# Designing an antibody against an iris glutathione S-transferase

The surface this antibody covers is mostly helical, with adjoining loops, and mixes charged and polar side chains with a few hydrophobic ones. It belongs to glutathione S-transferase zeta class-like isoform X1 from Iris pallida, possibly to just one domain of that protein. All structures and binding outcomes here are predicted by computation, and none is measured.

Target: MGDKFSRDEKIAWSQHHIARGFTALEKLLKGSAGKYATGDEPLLADVFLAPQIFAAINRFQMDMSAYPTLARINEAYDELPAFQAALPARQPDAPSSA

Starting Fv: VH: EVQLLESGGGLVQPGGSLRLSCAASGFTFSYYPMNWVRQAPGKGLEWVSSIKAYTGKTYYADSLKGRFTISRDNSKNTLYLQMNSLRAEDTAVYYCARLRNNNAKIWGQGTLVTVSS VL: QSVLTQPPSASGTPGQRVTISCTGTSSDAVDLESLSWYQQLPGTAPKLLIYGDNNRPSGVPNRFSGSKSGTSASLAISGLRSEDFADYYCGTYDFILRRNVFGGGTRLEIK

HC and LC mark the binder's heavy and light chains, and residues without either label are the target's. Numbering is sequential along each chain and follows no antibody scheme. Each round is compared with the baseline, the best design so far.

## Round 1: LC S34V

LC Ser34, in CDR-L1, rests against Asn58. With valine here, predicted affinity is about the same, and the baseline stays. The pose shifts, but LC Val34 also lies against Asn58, suggesting that this contact does not need a hydroxyl.

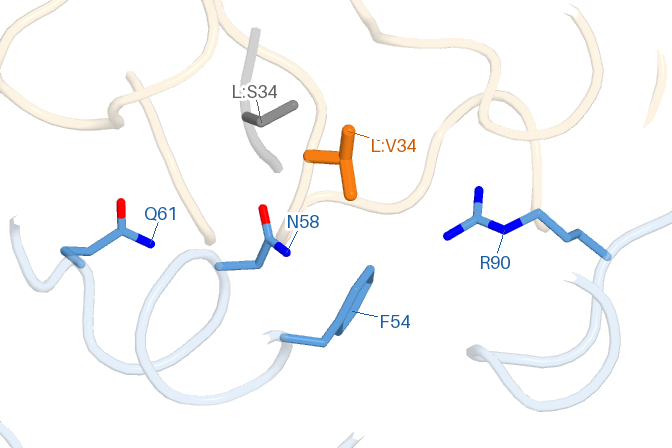
LC S34V near Phe54, Asn58 and Gln61, with the old side chain gray, the new one orange and target residues blue. Here and below, any dashes link polar atoms that lie close in one sampled model; the discussion ignores those that don't recur across predictions.

## Round 2: HC Y54N and LC D28A

HC Tyr54, in CDR-H2, lies across Pro68, Ala71, Arg72 and Glu75, with a backbone hydrogen bond to Glu75. LC Asp28 only grazes Arg90. Predicted affinity falls sharply, and the pair is discarded. No reliable pose emerges. Losing a broad ring from the helix face is a plausible cause, though the replacements are not tested separately.

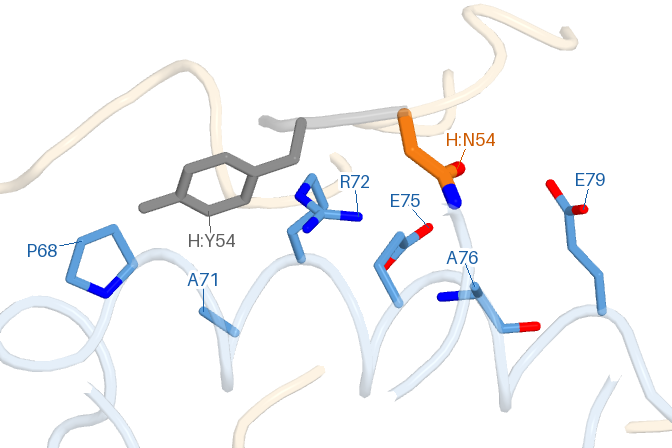
HC Y54N beside Pro68, Ala71, Arg72 and Glu75.

## Round 3: LC F95Y and LC R98K

In CDR-L3, LC Phe95 contacts Phe54, Asn58 and Leu87, while LC Arg98 lies against Asp78 and forms a salt bridge with Glu79. The predicted effect is positive, and both replacements enter the baseline.

In a shifted pose, LC Tyr95 sits against Phe54, Leu87 and Ala89 and hydrogen-bonds to the Ala89 backbone. LC Lys98 pairs with Asp78 and hydrogen-bonds to Gln84. Either set of new polar contacts could contribute.

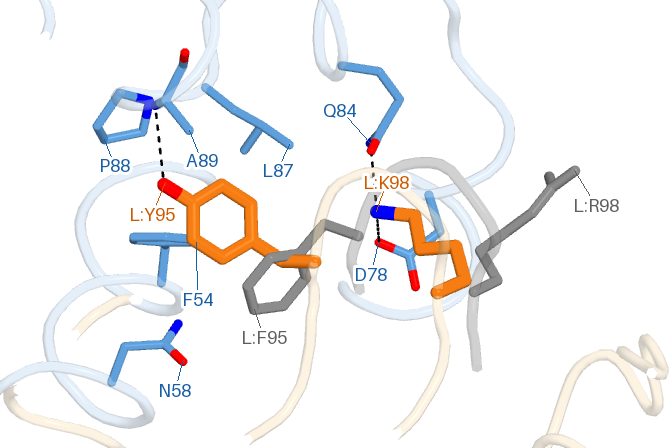
LC F95Y and LC R98K among Phe54, Asp78, Gln84, Leu87 and Ala89.

## Round 4: HC R100Y and HC N101K

In CDR-H3, HC Arg100 brushes Ile57 and Asn58, and HC Asn101 brushes Met62 and Asp63. The variant is expected to be a much weaker binder and is dropped. Its pose is too uncertain to interpret, and such light original contacts do not explain the loss.

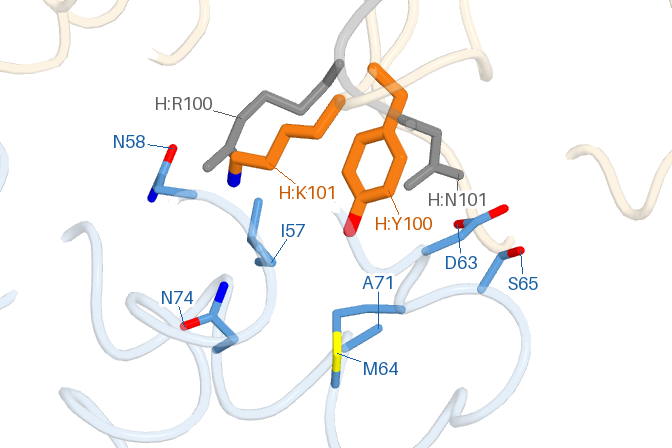
HC R100Y and HC N101K near Ile57, Asn58, Asp63 and Met64.

## Round 5: HC A104N

HC Ala104, also in CDR-H3, has no lasting contact with the target. Predicted affinity rises, so the asparagine is carried forward. It makes no lasting contact either, so any benefit is presumably indirect, perhaps through loop shape.

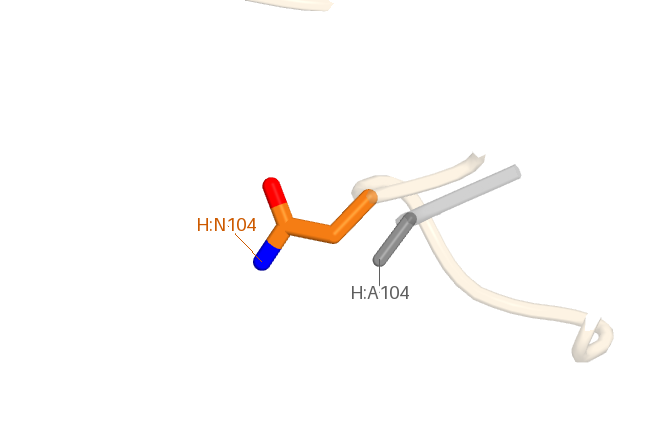
HC A104N, with no target residue close enough to draw.

## Round 6: HC Y31K, HC K52R and LC D31Y

HC Tyr31 rests on Ser65 and Pro68, HC Lys52 touches Glu75 and pairs with Asp78, and LC Asp31 grazes Asn58. Together the replacements give a better predicted binder, which becomes the baseline.

HC Lys31 hydrogen-bonds to the Ser65 backbone, HC Arg52 keeps the Asp78 salt bridge, and LC Tyr31 has no steady partner. In CDR-H3, HC Asn101 now meets Met64 and HC Lys105 hydrogen-bonds to Gln61. No single replacement can be credited.

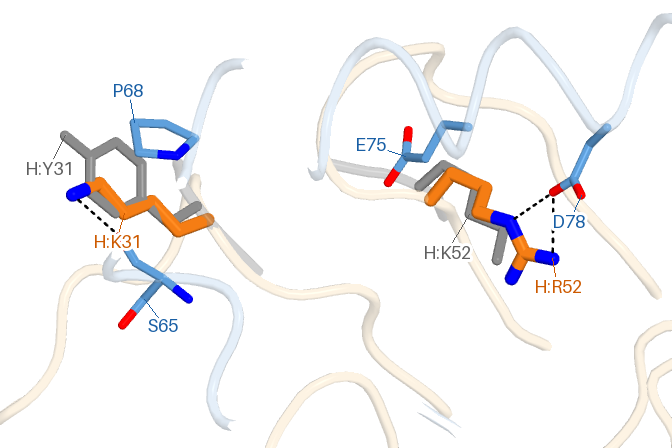
HC Y31K and HC K52R with Ser65, Pro68, Glu75 and Asp78.

## Round 7: LC Y31E, LC D94E and LC Y95D

LC Tyr31 and LC Asp94 lack steady partners, whereas LC Tyr95 holds Phe54, Leu87 and Ala89. The predicted effect is strongly negative, and the baseline stands.

LC Asp95 forms a salt bridge with Arg90 but sits near the like charge of Asp78, and the salt bridges to Arg7 and Arg59 disappear as the pose moves. Trading an aromatic ring for a carboxylate probably contributes, although the other replacements may too.

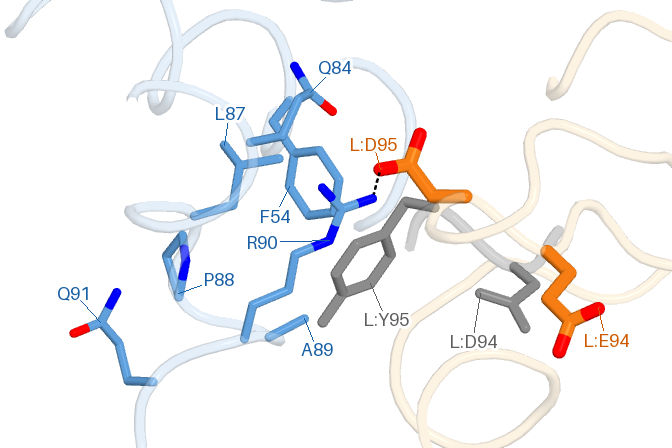
LC D94E and LC Y95D near Phe54, Leu87, Ala89 and Arg90.

## Round 8: LC Y95F

This replacement removes only the hydroxyl of LC Tyr95, the residue bonded to the Ala89 backbone. Predicted affinity falls, so tyrosine stays. LC Phe95 retains just Phe54, and the shifted binder loses its Met64 contacts. The hydroxyl likely holds the ring in place against Leu87 and Ala89.

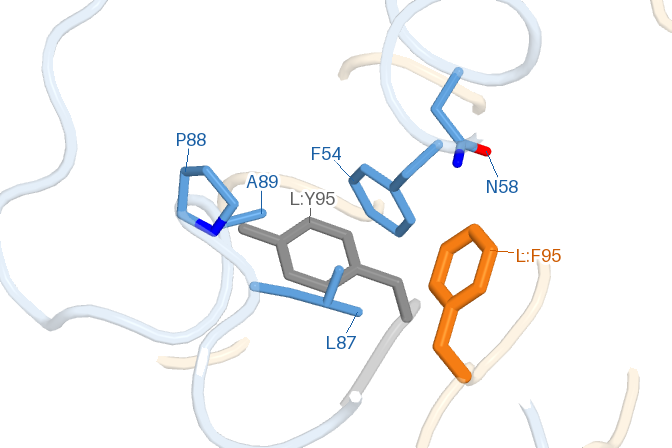
LC Y95F beside Phe54, Leu87 and Ala89.

## Round 9: HC K105D

HC Lys105 hydrogen-bonds to Gln61. The aspartate variant is a poorer predicted binder and is set aside. HC Asp105 finds no steady partner, and CDR-H3 loses its hydrogen bonds to Asn58 and Met64 in a changed pose. Aspartate is shorter and cannot donate a side-chain hydrogen bond, which may explain the loss.

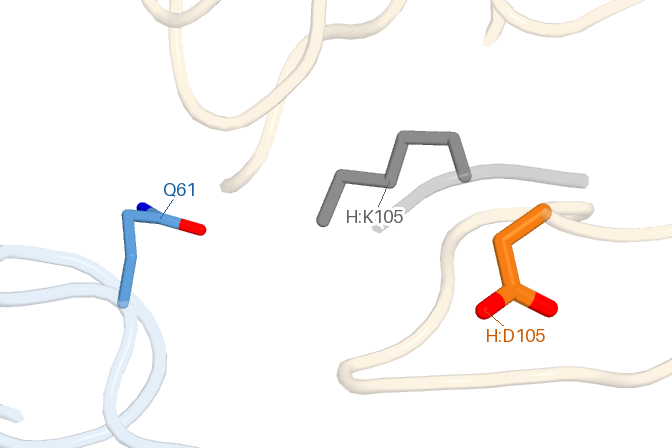
HC K105D near Gln61.

## Round 10: LC Y31D and LC E33Y

LC Tyr31 has no regular contact, while LC Glu33 forms a salt bridge with Arg59 and a backbone hydrogen bond to Gln61. A weaker binder is expected, and neither replacement is kept. LC Tyr33 still touches Arg59 and keeps the backbone bond, but cannot pair charges. That may matter, though LC Asp31, which grazes Asn58, could share the responsibility.

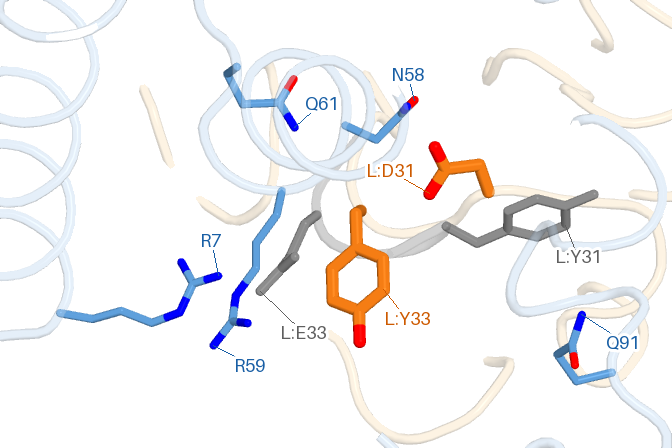
LC Y31D and LC E33Y near Asn58, Arg59 and Gln61.

## Round 11: HC R100V, HC K105R and LC D94Y

HC Arg100 hydrogen-bonds to Asn58 and HC Lys105 to Gln61, while LC Asp94 stays clear of the target. The predicted effect is negative, leaving the baseline unchanged. None of the new side chains makes steady contact, and the pose shifts. The lost hydrogen bonds are a possible cause, but the replacements' effects cannot be separated.

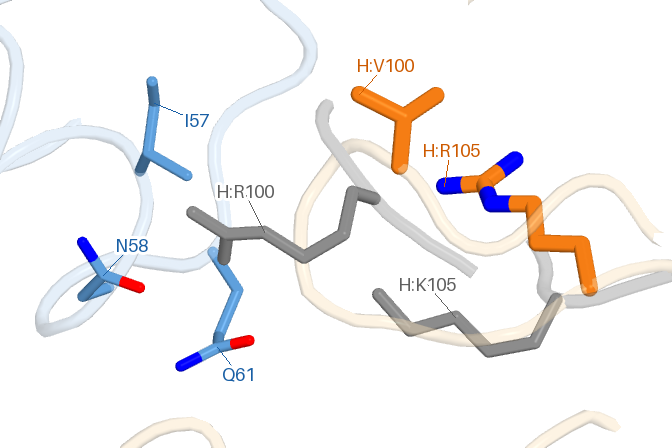
HC R100V and HC K105R near Ile57, Asn58 and Gln61.

## Round 12: LC D94L

Here LC Asp94, which has no stable target contact, changes alone. Predicted affinity falls, and aspartate is retained. Leucine also lacks a partner, yet the pose moves and CDR-H3 loses contacts with Asn58, Gln61 and Met64. The aspartate may support the shape of CDR-L3, but direct contacts offer no explanation.

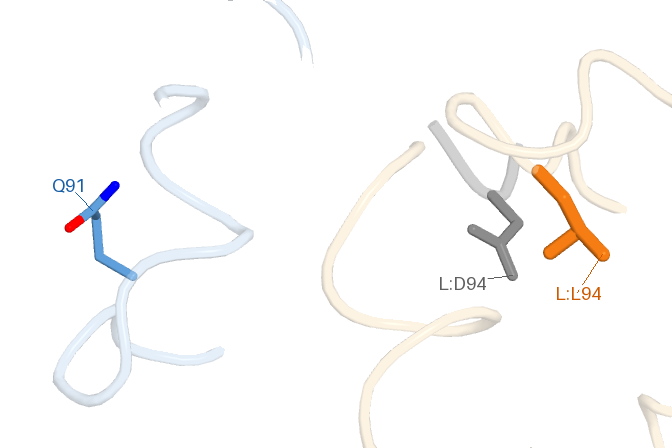
LC D94L near Gln91.

## Round 13: HC R100G and LC Y95N

HC Arg100 bonds to Asn58, and LC Tyr95 spans Phe54, Leu87 and Ala89. This design is a far poorer predicted binder and is not kept. HC Gly100 loses the contact, LC Asn95 reaches only Phe54, and CDR-H3 moves from Met64 toward Gln61 and Met62. Shrinking both side chains probably removes support from separate parts of the interface.

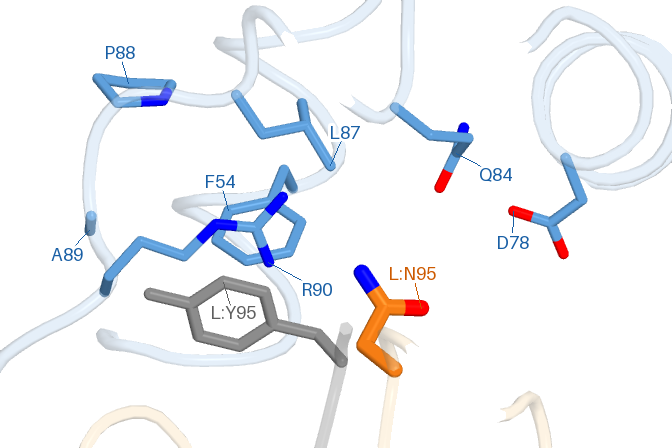
LC Y95N with Phe54, Leu87 and Ala89.

## Round 14: HC N101G and LC Y95W

HC Asn101 lies against Met64, sharing a backbone hydrogen bond with it, and LC Tyr95 bonds to the Ala89 backbone. Predicted affinity falls, so the baseline holds.

HC Gly101 only skims the target. LC Trp95 contacts Phe54, Gln84 and Leu87 but misses Ala89, while LC Lys98 loses its bonds to Asp78 and Gln84. The larger ring may disturb its neighbor, or glycine may loosen CDR-H3.

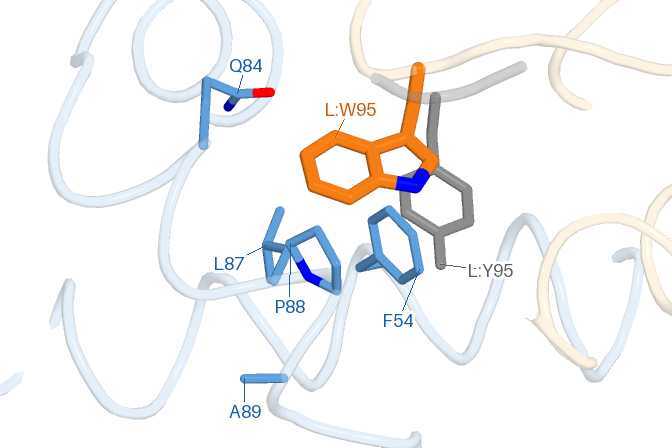
LC Y95W among Phe54, Gln84, Leu87 and Ala89.

## Round 15: LC D28E

LC Asp28, in CDR-L1, now rests against Ala89. The glutamate version is expected to be a weaker binder and is dropped. It hardly reaches Ala89, and the shifted pose loses the Met64 contacts. Since charge is conserved, the extra length is the likely problem.

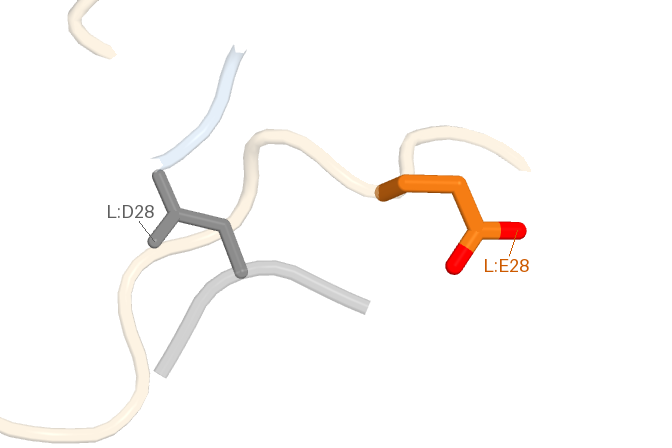
LC D28E, with the old binder laid onto the new pose and no target residue close enough to draw.

## Round 16: LC Y31D, LC Y95F and LC K98R

These replacements restore the starting light chain. LC Tyr31 has no steady contact, LC Tyr95 bonds to Ala89, and LC Lys98 bonds to Asp78 and Gln84. The predicted effect is strongly negative, and the baseline is kept.

In the altered pose, LC Asp31 touches Asn58, LC Phe95 moves toward Arg90, and LC Arg98 makes only glancing contacts. The loss exceeds that from LC Y95F alone, suggesting that at least one of the other positions matters too.

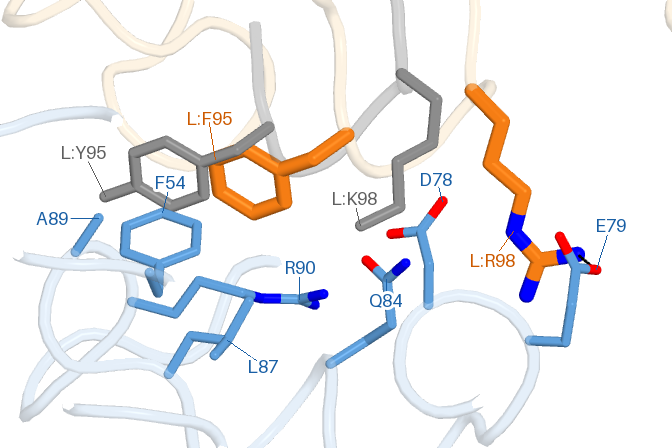
LC Y95F and LC K98R near Asp78, Gln84, Ala89 and Arg90.

## Round 17: HC Y32W

HC Tyr32, in CDR-H1, hydrogen-bonds to Asp63 and Ser65. Tryptophan makes a poorer predicted binder, so tyrosine remains. HC Trp32 lies against both residues but bonds to neither, and hydrogen bonds to Asn58 and the Met64 and Ser65 backbones also vanish. This polar patch seems to prefer a hydroxyl to added bulk.

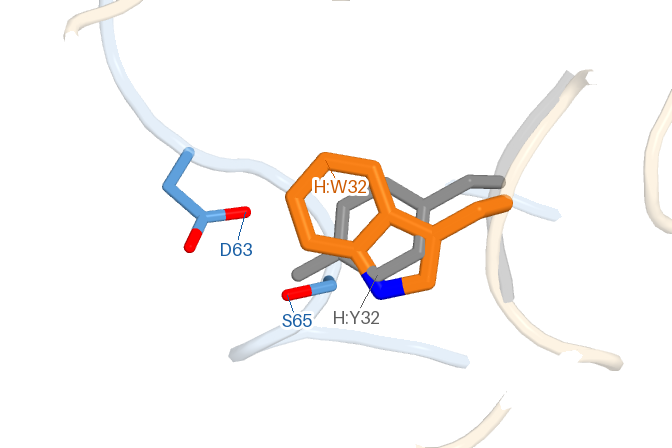
HC Y32W beside Asp63 and Ser65.

## What the predictions favor

The best design is the baseline from round 6, carrying HC Y31K, K52R and A104N with LC D31Y, F95Y and R98K. It has a confidently modelled interface and is expected to be a much stronger binder than the start.

Final Fv: VH: EVQLLESGGGLVQPGGSLRLSCAASGFTFSKYPMNWVRQAPGKGLEWVSSIRAYTGKTYYADSLKGRFTISRDNSKNTLYLQMNSLRAEDTAVYYCARLRNNNNKIWGQGTLVTVSS VL: QSVLTQPPSASGTPGQRVTISCTGTSSDAVYLESLSWYQQLPGTAPKLLIYGDNNRPSGVPNRFSGSKSGTSASLAISGLRSEDFADYYCGTYDYILKRNVFGGGTRLEIK

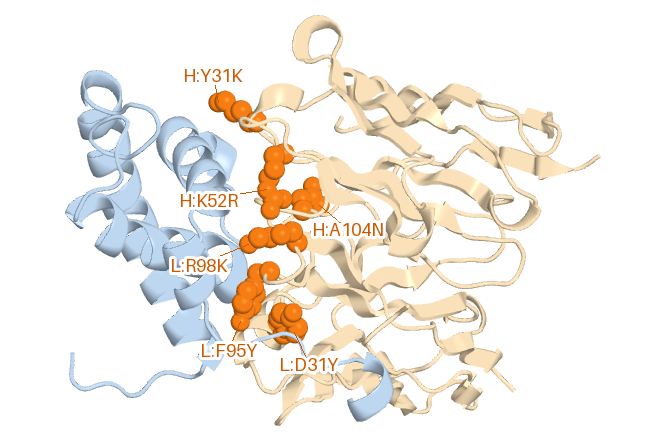
The final complex, with the target pale blue, the binder pale orange and side chains that differ from the start as orange spheres.

The predictions favor tyrosines that combine packing with hydrogen bonding: LC Tyr95 at Phe54, Leu87 and Ala89, and HC Tyr32 at Asp63 and Ser65. Single replacements support both. HC Tyr54 probably supplies another useful ring on the helix from Pro68 to Glu75.

Around these rings, the favored design matches charges, with HC Arg52 and LC Lys98 at Asp78, LC Glu33 at Arg59 and LC Asp53 at Arg7, though none is tested alone. CDR-H3 appears to need polar side chains, with HC Arg100 at Asn58, HC Asn101 at Met64 and HC Lys105 at Gln61.

The predictions argue against removing those tyrosine hydroxyls, putting aspartate at HC 105 or lengthening LC Asp28. They also favor keeping HC Asn104 and LC Asp94, which influence predicted affinity without steadily touching the target.